Side-chain replacements in an antibody Fv designed against a catalase-related immune-responsive protein

Target, a catalase-related immune-responsive protein from Pseudomonadota (possibly one domain of it): MWQQPGDLFRKMNAAQTQALFDNTARQVGQASKHIQERHVANCSKADPAYGKGVAEALARFAAGKL

Starting Fv: VH: DVQLVESGGGLVQPGGSLRLSCTVSGISVDDGLMTWVRQAPGKGLEYIGYIDLDGDTNYADSVKGRFTISKDTSKNTVYLQMNSLRAEDTAVYYCARDDYLQPELDLWGQGTLVTVSS VL: DIQMTQSPSTLSASVGDRVTITCQSSQNVYDGLLVSWYQQKPGKAPKLLIYWTNNLQSGVPSRFSGSGSGTEFTLTISSLQPDDFATYYCAGRWRVGVWTFGQGTKLEIK

In silico complex, binder last:
Amino acid sequence: MWQQPGDLFRKMNAAQTQALFDNTARQVGQASKHIQERHVANCSKADPAYGKGVAEALARFAAGKL
Amino acid sequence: DVQLVESGGGLVQPGGSLRLSCTVSGISVDDGLMTWVRQAPGKGLEYIGYIDLDGDTNYADSVKGRFTISKDTSKNTVYLQMNSLRAEDTAVYYCARDDYLQPELDLWGQGTLVTVSS
Amino acid sequence: DIQMTQSPSTLSASVGDRVTITCQSSQNVYDGLLVSWYQQKPGKAPKLLIYWTNNLQSGVPSRFSGSGSGTEFTLTISSLQPDDFATYYCAGRWRVGVWTFGQGTKLEIK
Repeated sequence: MWQQPGDLFRKMNAAQTQALFDNTARQVGQASKHIQERHVANCSKADPAYGKGVAEALARFAAGKL
Repeated sequence: DVQLVESGGGLVQPGGSLRLSCTVSGISVDDGLMTWVRQAPGKGLEYIGYIDLDGDTNYADSVKGRFTISKDTSKNTVYLQMNSLRAEDTAVYYCARDDYLQPELDLWGQGTLVTVSS
Repeated sequence: DIQMTQSPSTLSASVGDRVTITCQSSQNVYDGLLVSWYQQKPGKAPKLLIYWTNNLQSGVPSRFSGSGSGTEFTLTISSLQPDDFATYYCAGRWRVGVWTFGQGTKLEIK
């Protein structure tokens, strides 16, 4: 159930959200495309900004910028 | 290469039903929010609805209760069941992929025409 | 629900001109609004040009650019070419998977 993660996400400040995105990308970015897609889908269901932030961080991870 | 091919369009009477298919190759239907968008003749684009990898759906208010999106992952195909059709449902119906990793409608089929007329 | 209001409805311009098309959302969806721009030629499906407000899609010429924030978004073509004759749509994604399209701008090349 992704509603509780969305509530927690919306209480974070900008520094906390950026750390969340970057750490998630480091943990998930070596996984297969399907696993990354599943994770982004789950984050997006919690909050669209959460999903977007994770997707952007995964792109930075893939480009070697994390 | 990736292809989305819509089929099942045609002429139908008001109040009738029609099922559209979107057959996907090169990617899985689970690789995005599979989305239906329609365009009435001479008009703009209108979002209809999506189905995600879990089978969760969303519908525009204009079609809610009348249209149902489903999928068959074993056939890599998405369906749009259209019931209680009205003249204003006349349009070219596109399927499109809304990518999870870069959210945007980046892949489109060529569309299938549905005409609702007496 | 969010609405995207696009202007102008028709634009006539010459090859080499700089053109700008605007799109305005009915609400400030600061945390969740993703804006995309599409080109559509007669009888063809829309083609993605710009995603996430200002990112150029692969294979799209660099004369296309996007900008904006809050409720106002723009598509700019810096030097209009003959191939750019088309109708252009903005689209806002304001909830998971939910898109609203602008009404379209028909760009006519003189």

The site was almost entirely helical. It combined basic residues (including K33, R38, K45 and K52), acidic residues (E37, D47 and E56) and small, uncharged side chains (including V40, A41, S44, P48 and A49). All structures and outcomes were computed, and none was confirmed by experiment.

Binder residues are marked VH or VL and numbered sequentially along each chain; unmarked residues belong to the target. Each design was made from and compared with the best one so far, called the template. The first template was the starting Fv, which could not be placed reliably on the target.

1. VH L101F with VL R95Y was predicted to impair binding. The replacements put aromatic rings into CDR-H3 and CDR-L3 and removed a positive charge from the latter. Neither this design nor the template had a reliable pose, so contacts could not explain the difference.

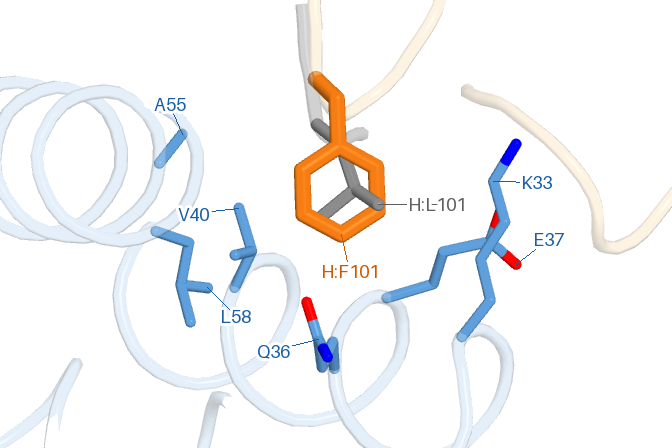
VH L101F with target residues including Q36, E37 and V40; in close-ups the old side chain is gray, the new one orange and the target's residues blue. Only one of the repeated predictions is pictured each time, with dashes for its possible hydrogen bonds; the discussion ignores those that don't recur across predictions.

2. The pair VH D31G and VH Y100H was predicted to be deleterious. It removed a carboxylate from CDR-H1 and gave CDR-H3 a smaller, more polar ring. The binding mode remained undefined, leaving the cause unknown, and the starting Fv was retained.

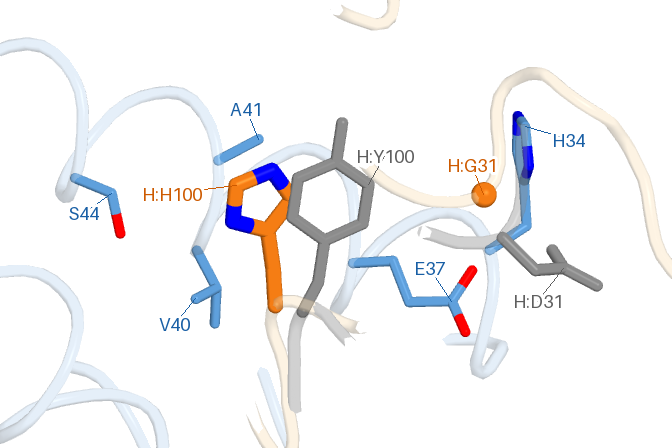
VH Y100H and VH D31G with target H34, E37, V40, A41 and S44.

3. VH D56E combined with VH Q102E was predicted to improve binding, and this design became the template. A well-defined pose emerged. In CDR-H2, VH E56 lay against K45 and formed a salt bridge with it, while VH E102 in CDR-H3 paired with K33. Acids meeting lysines at separate points along the helical surface plausibly fixed the orientation, although neither replacement was tested alone.

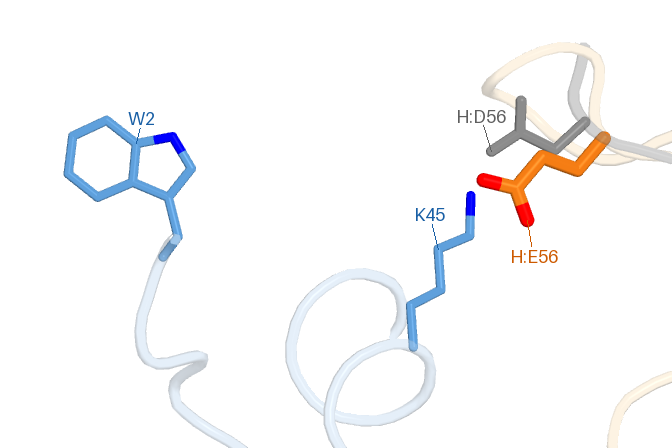
VH D56E with target W2 and K45.

4. Together, VH L53Q, VH L101T and VL D31Q were predicted to impair binding severely. In the template, VH L53 rested on R38 and A41, and VH L101 lay against K33, Q36, E37 and V40. Backbone hydrogen bonds linked VH L101 to E37 and VL D31 to K52. The design had no reliable pose, perhaps because polar side chains could not reproduce the leucines' packing.

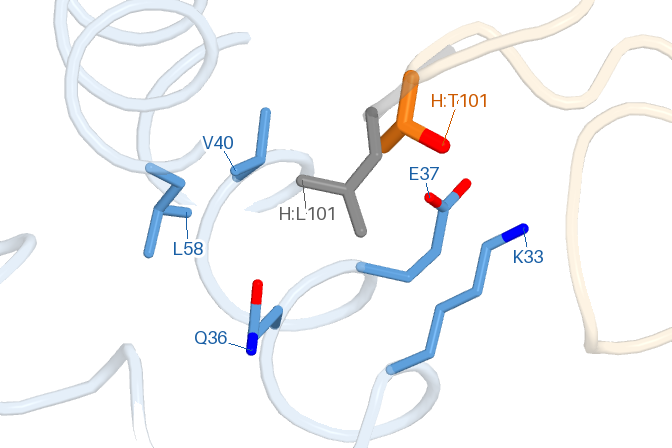
VH L101T laid onto the template's pose, with target K33, Q36, E37, V40 and L58.

5. Two CDR-H3 replacements, VH D99E and VH Y100R, were predicted to be strongly deleterious. VH D99 had sat against the like-charged E37, while VH Y100 had covered E37, V40, A41 and S44 and made a backbone hydrogen bond to E37. The pose became uncertain. Glutamate preserved the charge conflict, and arginine probably fitted the largely uncharged patch less well than a flat ring.

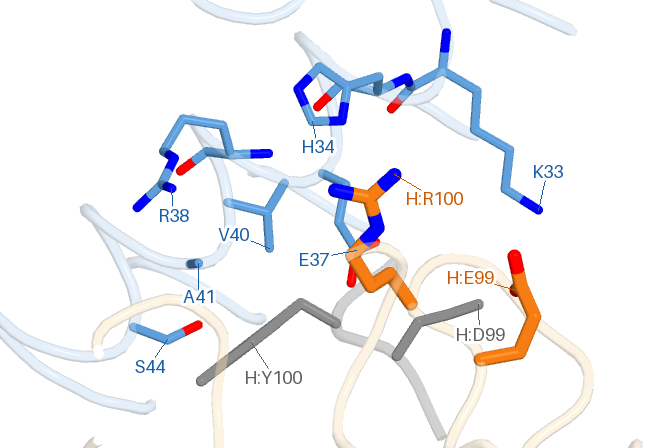
VH Y100R and VH D99E superimposed on the template's pose, with target residues including E37, V40, A41 and S44.

6. On its own, VH Y100I was predicted to impair binding greatly. Without the tyrosine spanning E37, V40, A41 and S44, no dependable placement remained. Hydrophobicity alone therefore seemed insufficient, as the shorter, branched isoleucine lacks the broad face that a ring can lay across small helical residues.

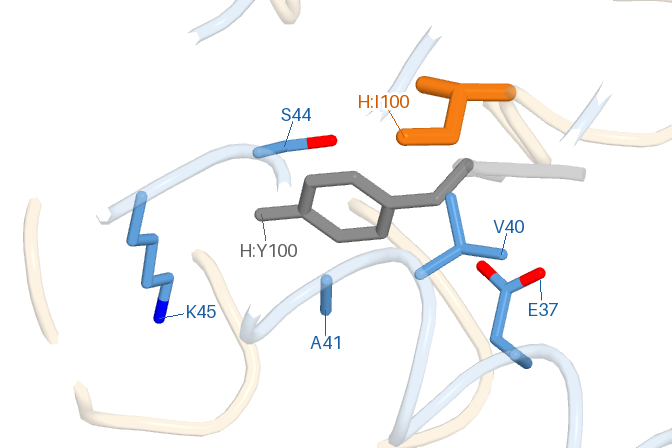
VH Y100I laid onto the template's pose, with target E37, V40, A41, S44 and K45.

7. The single replacement VH D52G was predicted to be highly deleterious. It removed a CDR-H2 carboxylate that had formed a salt bridge with K45, and the Fv no longer settled on the site. This suggested that VH E56 and the other nearby acids could not compensate, though glycine may also have loosened the loop.

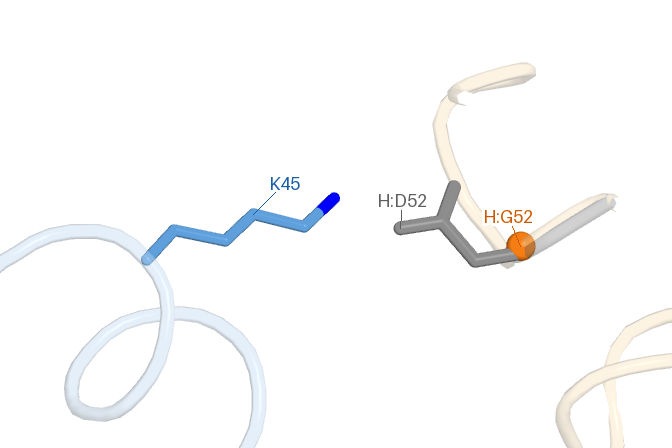
VH D52G superimposed on the template's pose, with target K45.

8. A design carrying VH D52S, VH E56Q and VH D99P was predicted to impair binding sharply. The first two replacements neutralized partners of K45, and the third removed the acid beside E37. No clear pose survived. Any relief of repulsion was presumably outweighed by the lost salt bridges or by proline's constraint on the CDR-H3 backbone.

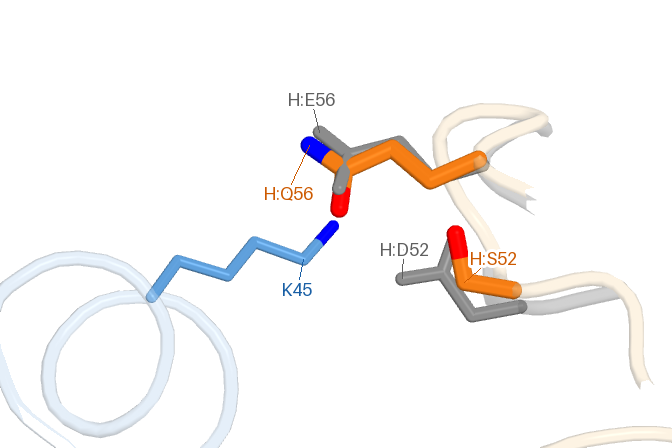
VH E56Q and VH D52S laid onto the template's pose, with target K45.

9. VH G32P with VH Y100S was predicted to be strongly deleterious. VH G32 had only grazed E37, whereas VH Y100 had packed broadly against the helix. The design lacked a trustworthy pose, consistent with serine being too small to replace the ring, although proline could also have distorted CDR-H1.

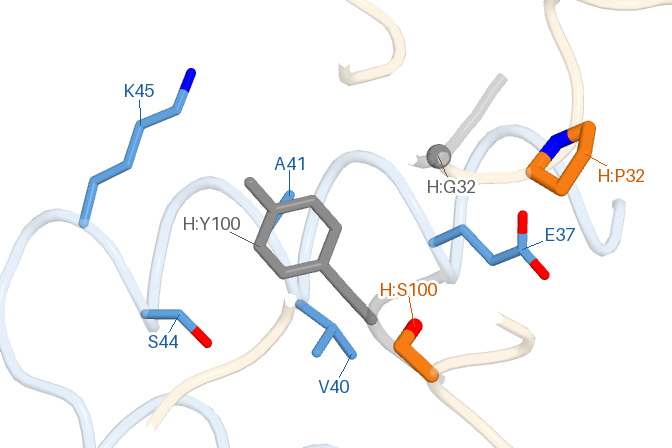
VH Y100S and VH G32P with target E37, V40, A41, S44 and K45.

10. Combining VH D54N, VH L101V and VL D31F was predicted to impair binding greatly. VH D54 had formed salt bridges with both R38 and K45, which neutral asparagine cannot do. Valine shortened the side chain lying against Q36 and E37, and phenylalanine added bulk beside K52. Any of these could have accounted for the loss of a defined pose.

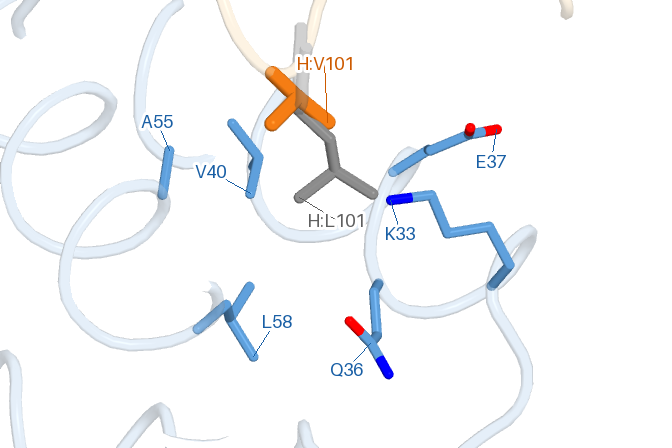
VH L101V with target K33, Q36, E37, V40, A55 and L58.

11. In CDR-H2, VH D52E plus VH L53Y was predicted to be highly deleterious. The acid facing K45 kept its charge but grew longer, and the leucine against R38 and A41 became a bulky ring. The resulting placement was unreliable, suggesting that this stretch depended on fit as well as charge.

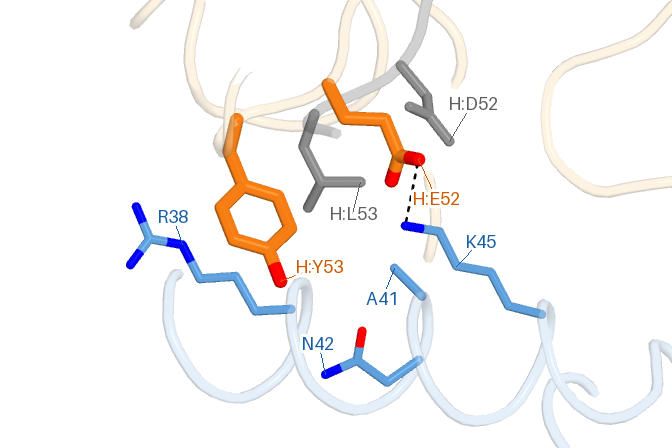
VH L53Y and VH D52E with target R38, A41, N42 and K45.

12. VH D31S, VH L101Q and VL D31Q were jointly predicted to impair binding severely. They altered the hydrogen-bond partners of H34 and K52 and made the CDR-H3 leucine position polar, leaving no credible pose. Poorer packing at VH position 101 would fit designs 4 and 10, but all of these also replaced VL D31.

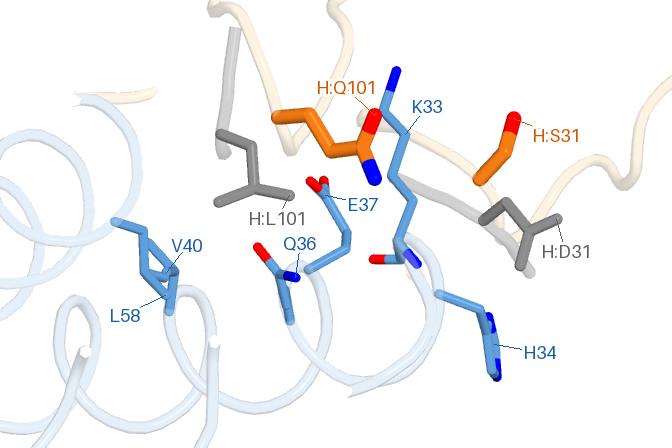
VH L101Q and VH D31S superimposed on the template's pose, with target residues including H34, Q36 and E37.

13. The set VH D31G, VH G32S and VH L53M was predicted to be strongly deleterious. In the template, VH D31 hydrogen-bonded to H34, VH G32 brushed E37, and VH L53 contacted R38 and A41. The design could not be positioned with confidence, possibly because it lost the H34 bond or because flexible methionine packed less snugly.

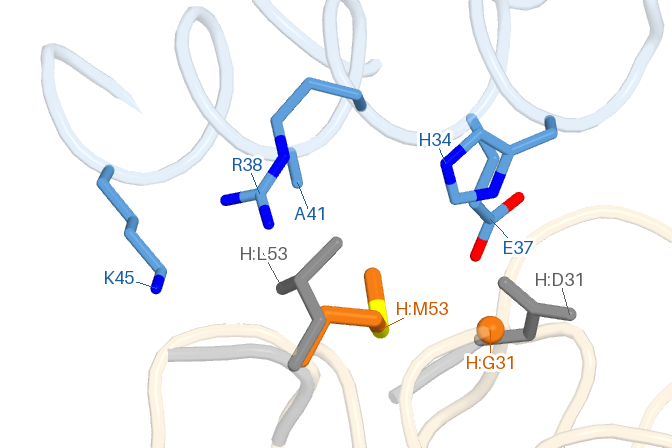
VH L53M and VH D31G laid onto the template's pose, with target H34, E37, R38, A41 and K45.

14. Pairing VH D31E with VH L53W was predicted to impair binding sharply. Both side chains grew, one beside H34 and the other against R38 and A41, and the binding mode became uncertain. Tryptophan may have crowded the helix. Since glutamine, tyrosine and methionine had also appeared there in poorer designs, leucine's particular shape may have mattered.

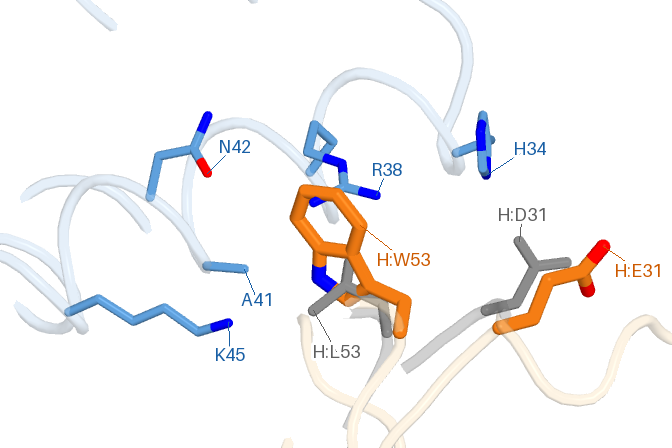
VH L53W and VH D31E superimposed on the template's pose, with target H34, R38, A41, N42 and K45.

15. VH D99R alone was predicted to improve binding greatly, and it was carried forward in the new template. The aspartate had pressed a negative charge against E37. Arginine still packed against that residue but carried the opposite charge. No salt bridge was seen, so the gain probably came from relieved repulsion and a better electrostatic match. It occurred even though VH L101 lost its contact with V40.

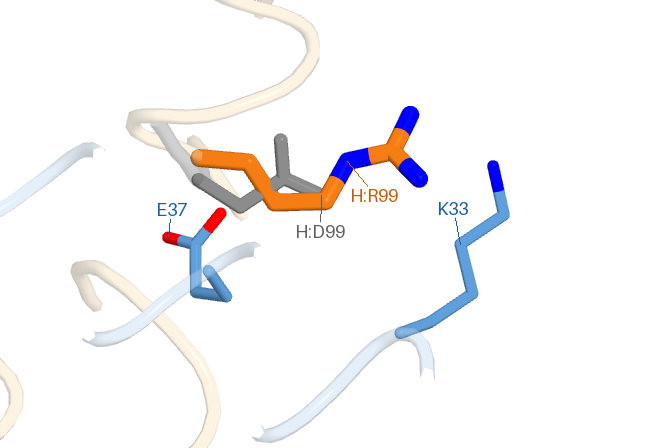
VH D99R with target K33 and E37.

16. VH G32K with VH Y100H was predicted to be highly deleterious. Lysine introduced a long side chain where glycine had just reached E37, and histidine shrank the ring covering E37, V40, A41 and S44. No reliable pose remained. An additional positive charge near E37 apparently could not offset crowding, reduced packing or both.

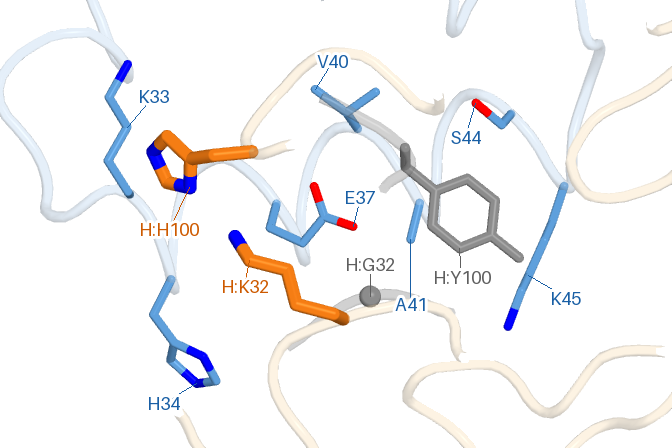
VH Y100H and VH G32K laid onto the template's pose, with target residues including E37, V40, A41 and S44.

17. The combination of VH E56D, VH E104Y and VL D31G was predicted to be beneficial and became the template. VL D31 had by then only skimmed K52, whereas VL G31 made a backbone hydrogen bond to it. The neighboring VL Y30 gained a hydrogen bond to D47 and packing against D47 and P48, perhaps because glycine let CDR-L1 settle closer. VH D56 kept the salt bridge to K45 without the glutamate's packing, and VH position 104 made no consistent target contact before or after. The individual contributions were not separated.

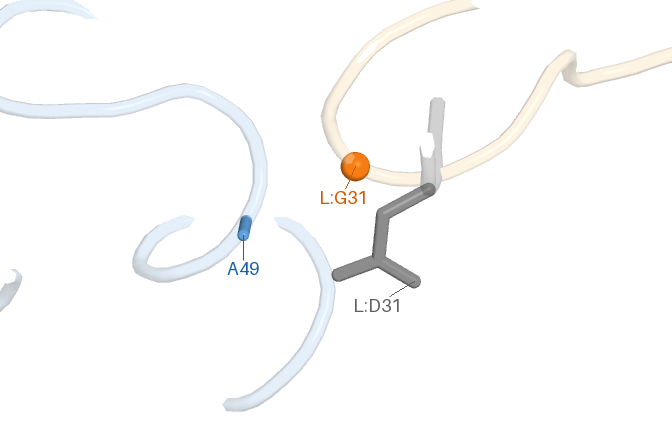
VL D31G with target A49.

Design 17 was the best overall, with a confidently modelled interface and predicted binding far better than that of the starting Fv. It carried VH D99R, VH Q102E, VH E104Y and VL D31G, with VH position 56 restored to aspartate.

Final Fv: VH: DVQLVESGGGLVQPGGSLRLSCTVSGISVDDGLMTWVRQAPGKGLEYIGYIDLDGDTNYADSVKGRFTISKDTSKNTVYLQMNSLRAEDTAVYYCARDRYLEPYLDLWGQGTLVTVSS VL: DIQMTQSPSTLSASVGDRVTITCQSSQNVYGGLLVSWYQQKPGKAPKLLIYWTNNLQSGVPSRFSGSGSGTEFTLTISSLQPDDFATYYCAGRWRVGVWTFGQGTKLEIK

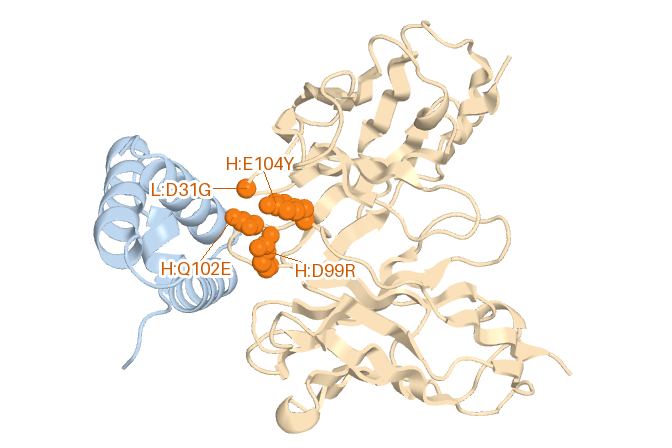
The whole final complex, with the target pale blue, the binder pale orange and side chains that differ from the start as orange spheres.

The predictions favored a binder that matched the target's charges locally. Acids at VH positions 52, 54 and 56 gathered around K45, with VH D54 also reaching R38, and VH E102 paired with K33. Either aspartate or glutamate served at VH position 56. Beside E37 the preference was reversed, and arginine at VH position 99 gave the only gain traceable to a single replacement.

For packing, the predictions favored the broad ring of VH Y100 over V40, A41 and S44, flanked by VH L53 against R38 and A41 and by VH L101 against Q36, E37 and L58. VH D31 supplied a hydrogen bond to H34. The light chain extended the interface through VL Y30 on D47, P48 and A49, VL G31 and VL L34 at K52, VL W52 on E56, and VL V96 on S44 and P48.

The clearest things to avoid, by these predictions, were an acid facing E37, loss of the VH D52 side chain and loss of the VH Y100 tyrosine. Designs replacing VH D31, VH G32, VH L53, VH D54 or VH L101 were also consistently disfavored, although those positions were only ever changed alongside others.